Client: The target is a STAS domain-containing protein from Bacillaceae: MKKYDINIVNDKNTIEIEVRGSFEEEDVQNFVRDYQSAVSAVNVEDFTLEVDCTNMDILRQEMIPQLENSFKMYKESGFNIVQFNTKSNAILKLQLHRLARNVGMKNAKIVEV

The starting binder is a nanobody: QVQLVESGGGLVQAGGSLRLSCAASGFTFDDYQPAWFRRAPGKEREFVAGIDTADGETFYTDSVKGRFTISRDHAKNTVSLQMNSLRPEDTAVYYCAALPDGWSGGVNLDRAYWGQGTRVTVSA

Predicted starting complex, target first:
């Protein structure tokens, strides 16, 4: 089963990302390739990146380096807004807030959906 | 050498208020994220409130939003939890925690510093 989806929604000026499980090395490589393809197809400074975190548990220490790399990639792409959608999970929201701050992502927005 | 000491617990009627305080010694909250957890009778420990000390952003579990306020006093190296409009379901032992970089969440909190806890009882 594919562990993620990346969808360009031009009507909303949004790239939507959904993650459905734990990534192994092959999944990371496929994700980065597909992400870069989506970013190259749009004018990212006019776009929102919307990341579905509603199925995430609180972050464990071993996950942080990989997530930091993803957050750096999101920041460097130059989106207008990077939005993280969460359920009511205060620890996860704090963890995402800190991670975005640590990579310098000033356009991050954590939204409870 | 490293210590967290909670105070301010007690018995209060529903609708009342309490202010919990946590003093840290042997380290500073600048290096660790302060948080409050609680354990109600027969339940597992749960997150109540936290504060990102770098920018002051606060985070609350849904059941306490609008009623509880976390704050810190940098000069005194303390963190506080103002609890208003208390309800019987807020009855619990409240724990101060100092969480290291990269929260290990509810799966593994062994790297966090924990206080001994202070009991809060809210009567109907």

Where do they meet?

Consultant: Mainly along a helical stretch of the target, with hydrophobic A90, I91 and L94 followed by H97, R98 and R101. Binder framework residues F37 and F47 and CDR3 residue W103 cover the hydrophobic part, while F59 in CDR2 lies against target K93, L94 and H97. The binder's Q33, D52, D55 and D101 face the histidine and arginines. Numbering runs sequentially along each chain, not by an antibody scheme. All structures and outcomes here are computed rather than measured.

Client: What does D52L do to the binder?

Consultant: It ranks lower than the start. D52 in CDR2 hydrogen bonds to target H97, which a leucine side chain cannot do. The mutant has no reliable pose, so that explanation is an inference. The start remains the template, the best design so far.

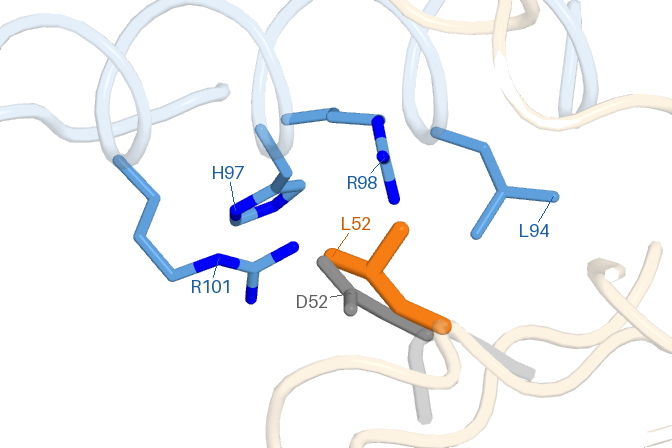
D52L, with the old side chain in gray, the new in orange, and target L94, H97, R98 and R101 in blue. In every panel, a dashed line is a polar contact in that particular model; the description keeps to bonds found in a majority of the models.

Client: And Q33V, in CDR1?

Consultant: A predicted gain, and it becomes the template. Valine gives up glutamine's hydrogen bond to target R98 but still rests against it and adds hydrophobic contact with target L94. Elsewhere, binder D52 gains a salt bridge to R98, and binder S104 meets target I64, so the benefit may be partly indirect.

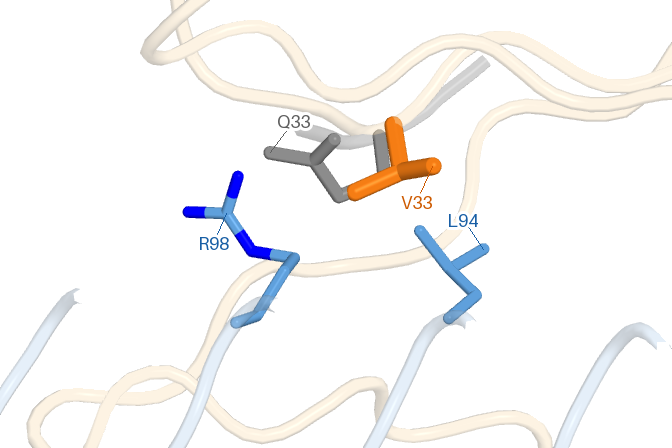
Q33V beside target L94 and R98.

Client: What about S104F with V107I, in CDR3?

Consultant: Predicted affinity is lower, so neither is kept. S104 sits against target I64, and V107 only grazes target L94, Q95 and R98. Larger side chains may crowd the loop, but the mutant cannot be placed reliably, and either substitution could be responsible.

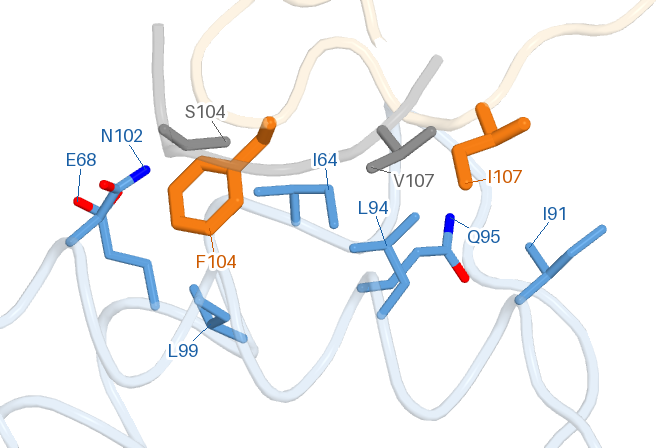
S104F and V107I among target residues including I64, L94 and Q95.

Client: How does D52A with G105E fare?

Consultant: It ranks far lower, with no dependable pose. Alanine cannot make D52's hydrogen bond to target H97 or its salt bridge to R98. G105 in CDR3 skims target R98, L99 and N102, where glutamate may not fit. The two effects cannot be separated.

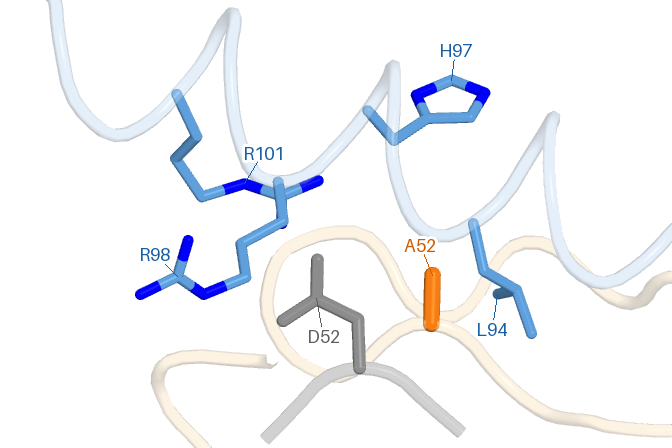
D52A facing target L94, H97, R98 and R101.

Client: And V33L with D55W?

Consultant: A large predicted loss. V33 contacts target L94 and R98, while D55 in CDR2 hydrogen bonds to target H97 and forms a salt bridge with R101. Both substitutions add bulk, and tryptophan also removes the charge. Either could matter, but the mutant's placement is uncertain.

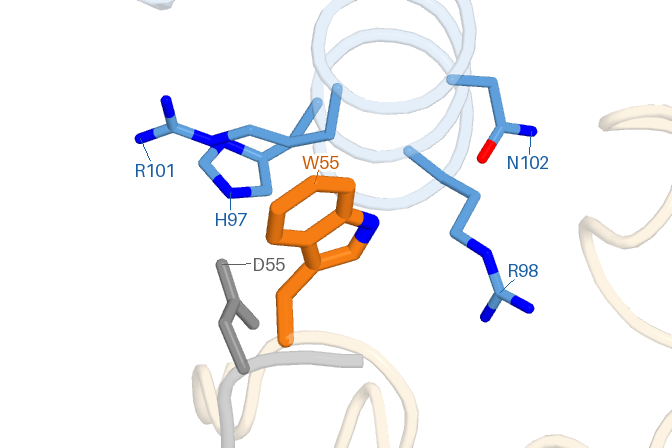
D55W near target H97, R98, R101 and N102.

Client: What happens with F59L?

Consultant: It is predicted to destabilize the complex greatly. The ring of F59 spans target K93, L94 and H97. Leucine is also hydrophobic, but probably cannot replace that broad, flat face. No trustworthy pose emerges to confirm this.

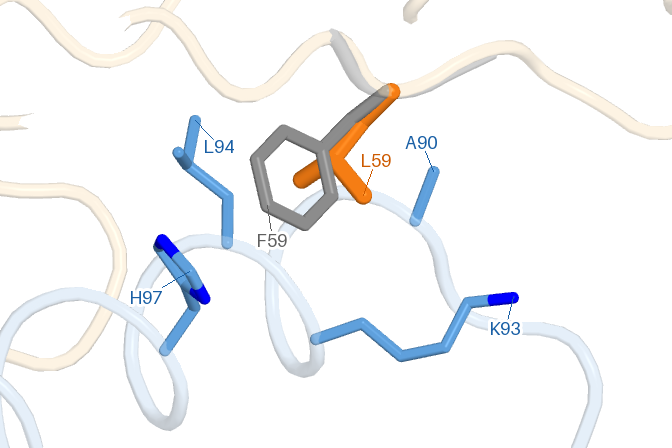
F59L laid onto the template's pose, with target A90, K93, L94 and H97.

Client: And G106V, in CDR3?

Consultant: A large predicted gain, carried forward alongside V33. Glycine only brushes target I64. Valine nestles among target L59, I64, Q95 and L99, and its backbone hydrogen bonds to Q61. Its neighbours adjust too: binder W103 gains contact with I64 and a backbone hydrogen bond to Q61, and binder S104 trades I64 for a hydrogen bond to target E68. Valine seems to fill a mostly hydrophobic pocket and anchor the loop.

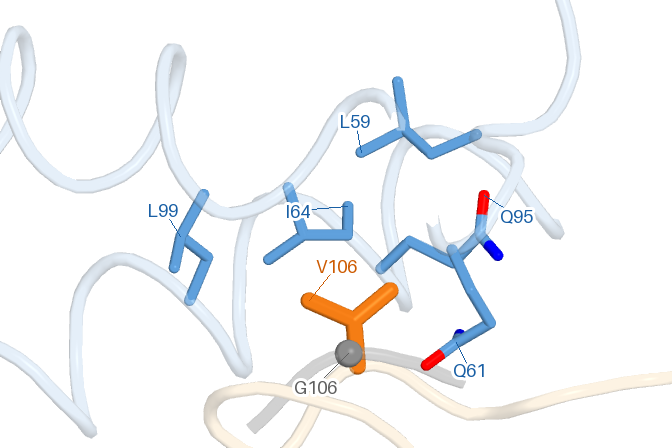
G106V with target L59, Q61, I64, Q95 and L99.

Client: What about D52Y with D55H?

Consultant: Predicted affinity is far lower. In this template D52 forms salt bridges with target R98 and R101, and D55 also pairs with R101. The mutant has no credible pose, plausibly because bulky rings replace both negative charges facing this basic patch.

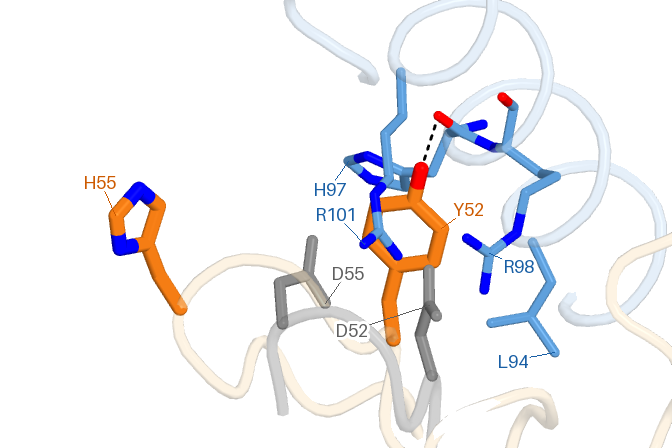
D52Y and D55H opposite target L94, H97, R98 and R101.

Client: And V33Q together with W103F?

Consultant: The pair ranks higher and becomes the template. Q33 regains its hydrogen bond to target R98 and leaves L94. F103 keeps tryptophan's contacts with target I64 and P65 and the backbone hydrogen bond to Q61, and now also leans on Q61. Binder L109 reaches target I58, while binder V107 loses target L94 and R98. The smaller ring may sit better, though this mutant alone cannot assign the credit.

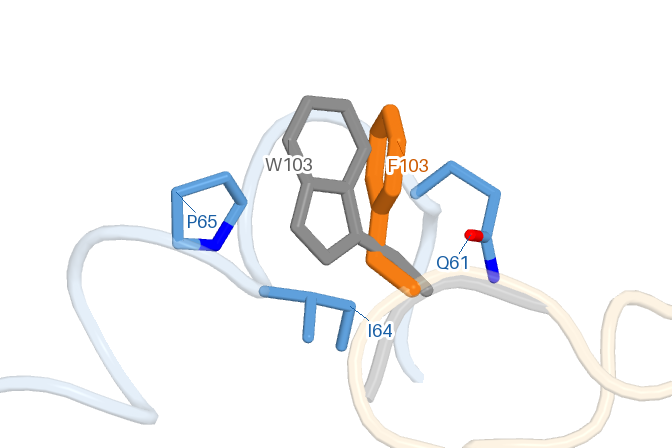
W103F beside target Q61, I64 and P65.

Client: What does Q33V do on this template?

Consultant: It ranks about the same, so Q33 stays. The hydrogen bond to target R98 goes, binder V107 recovers target L94 and R98, and binder D52 loses its packing against target H97. Since position 33 makes little difference here, W103F probably explains the preceding gain. Valine's earlier advantage appears to depend on its surroundings.

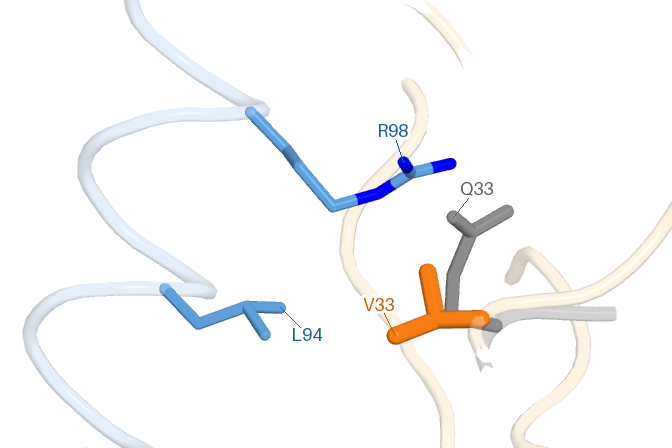
Q33V next to target L94 and R98.

Client: And N108D, in CDR3?

Consultant: Predicted affinity is essentially unchanged, and N108 is retained. Both side chains rest against target Q61. They are similar in shape, and the new charge finds no salt bridge, which may be why it matters little.

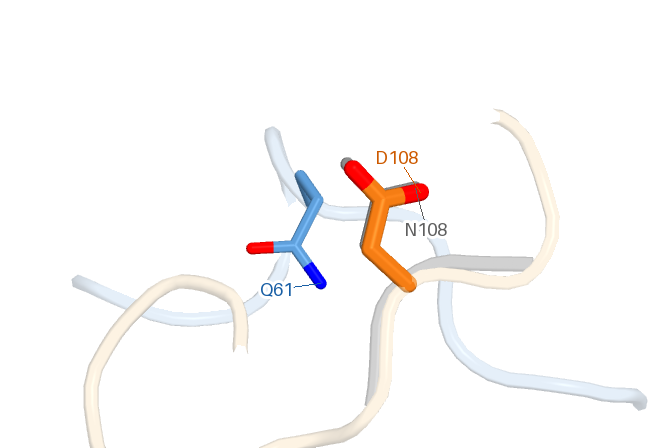
N108D beside target Q61.

Client: How does D52L fare in the current template?

Consultant: It gives a large predicted loss. D52 now touches target L94, H97 and R98 and pairs with the charges of R98 and R101. Leucine again yields no reliable pose. The penalty exceeds that in the starting design, perhaps because there are now salt bridges to lose.

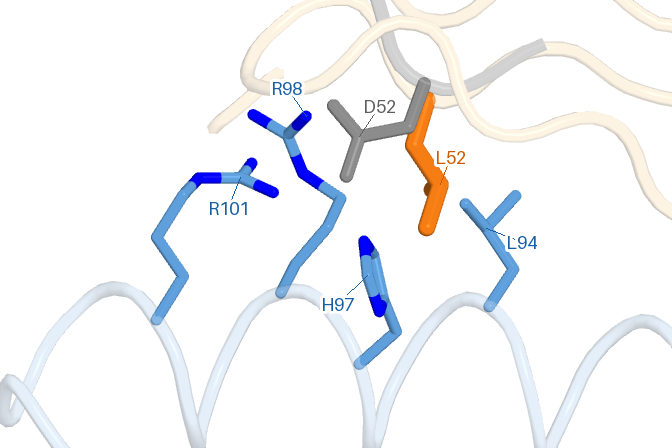
D52L laid onto the template's pose, with target L94, H97, R98 and R101.

Client: What about Q33L?

Consultant: It ranks far lower. Leucine contacts target L94 and R98 without glutamine's hydrogen bond, but valine lacks that bond too and is tolerated. More likely, leucine's bulkier branched end disturbs its neighbours: binder D52, F103 and L109 lose their packing against target R98, P65 and I58, respectively.

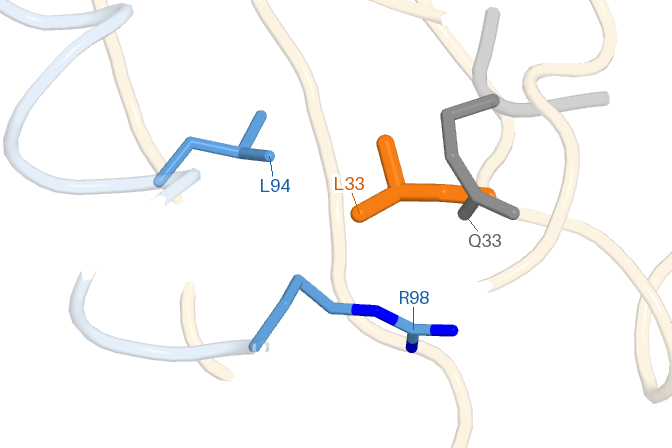
Q33L with target L94 and R98.

Client: And S104Y?

Consultant: No appreciable predicted change, so serine stays. Tyrosine drops the hydrogen bond to target E68, lies against P65, E68 and N102, and makes a backbone hydrogen bond to N102. The new contacts may simply offset the lost bond.

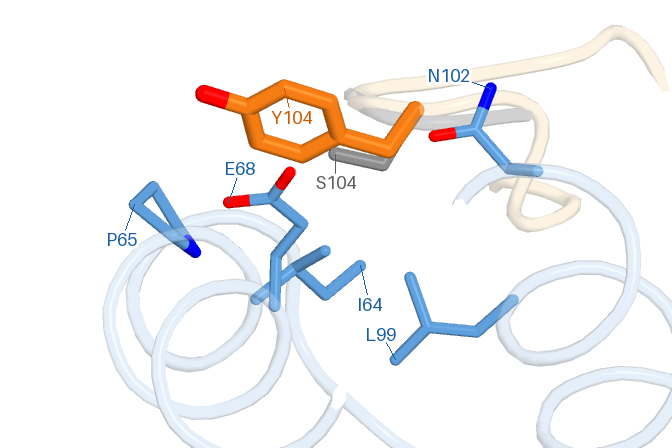
S104Y among target I64, P65, E68, L99 and N102.

Client: What does F59Y do?

Consultant: It is predicted to destabilize the complex severely. Tyrosine adds only a hydroxyl to the ring that covers target K93, L94 and H97. That group may lack room or a hydrogen-bonding partner, but the mutant's pose is too uncertain to tell.

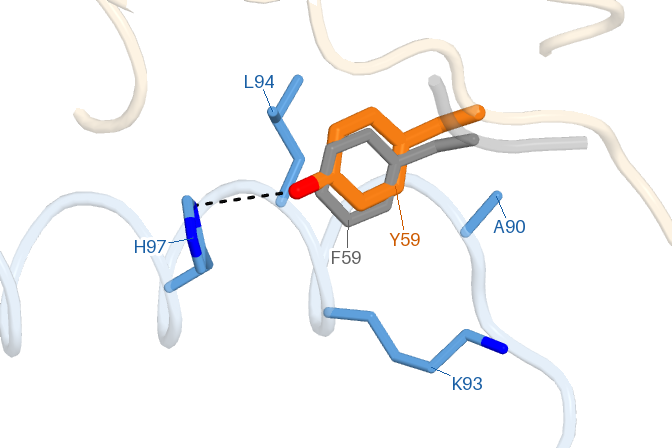
F59Y near target A90, K93, L94 and H97.

Client: And D55N with G102N?

Consultant: Predicted affinity is much lower, with no dependable placement. Asparagine keeps D55's shape but cannot form its salt bridge to target R101. G102 in CDR3 scarcely reaches target Q61, though replacing glycine could strain the loop. Neither substitution can be blamed alone.

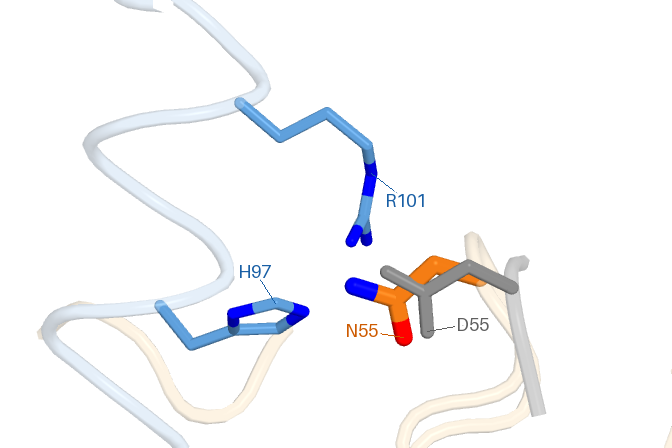
D55N laid onto the template's pose, with target H97 and R101.

Client: How about F59T?

Consultant: A large predicted loss. Threonine is short and polar, and presumably leaves much of target K93, L94 and H97 uncovered. The mutant cannot be positioned with confidence, as with leucine and tyrosine here.

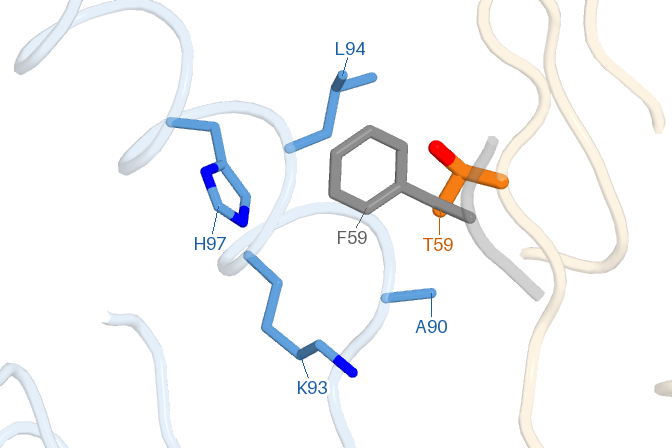
F59T facing target A90, K93, L94 and H97.

Client: And V106Y?

Consultant: It ranks far lower. Tyrosine lies against target I91 and L94, abandoning valine's place among L59, I64, Q95 and L99 and the backbone hydrogen bond to Q61. Binder F103 loses its own bond to Q61 and its contact with target P65, and binder N108 leaves Q61. The ring appears too large for the pocket, displacing the loop.

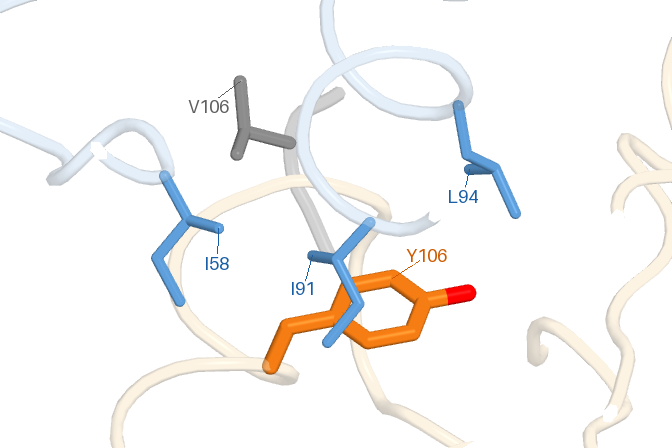
V106Y, with the old binder laid onto the new pose, beside target I58, I91 and L94.

Client: What about D55A?

Consultant: Predicted affinity is far lower, and the template stands. Alanine can neither hydrogen bond to target H97 nor pair with R101. There is no reliable pose, but this single substitution suggests that D55 matters in its own right.

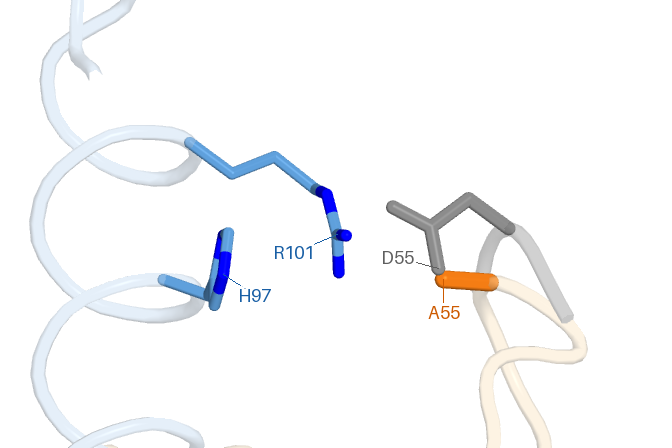
D55A beside target H97 and R101.

Client: Which design is best overall?

Consultant: The one carrying W103F and G106V, with glutamine at 33 as in the start. It ranks far higher than the starting design, and its interface is predicted with confidence.

Its sequence is: QVQLVESGGGLVQAGGSLRLSCAASGFTFDDYQPAWFRRAPGKEREFVAGIDTADGETFYTDSVKGRFTISRDHAKNTVSLQMNSLRPEDTAVYYCAALPDGFSGVVNLDRAYWGQGTRVTVSA

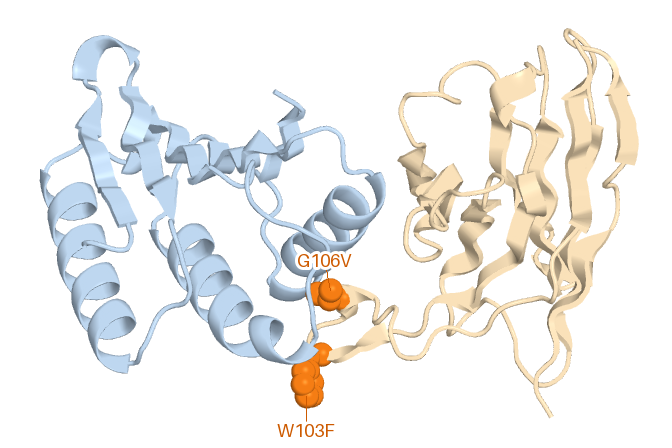
The whole final complex, with the target pale blue, the binder pale orange, and the side chains changed by W103F and G106V as orange spheres.

Client: So what does this target want from a binder?

Consultant: The predictions favor aspartates at binder positions 52 and 55, facing target H97, R98 and R101, and phenylalanine at 59, across target K93, L94 and H97. In CDR3 they favor a compact hydrophobic side chain, valine, at 106, among target L59, I64 and L99, and probably phenylalanine over tryptophan at 103. The backbone at both positions hydrogen bonds to target Q61.

There is some latitude elsewhere on the binder: position 33 accepts glutamine or valine, 104 serine or tyrosine, and 108 asparagine or aspartate. The predictions argue against removing the charge at 52 or 55, replacing F59 even with tyrosine, putting leucine at 33, or placing a large ring at 106.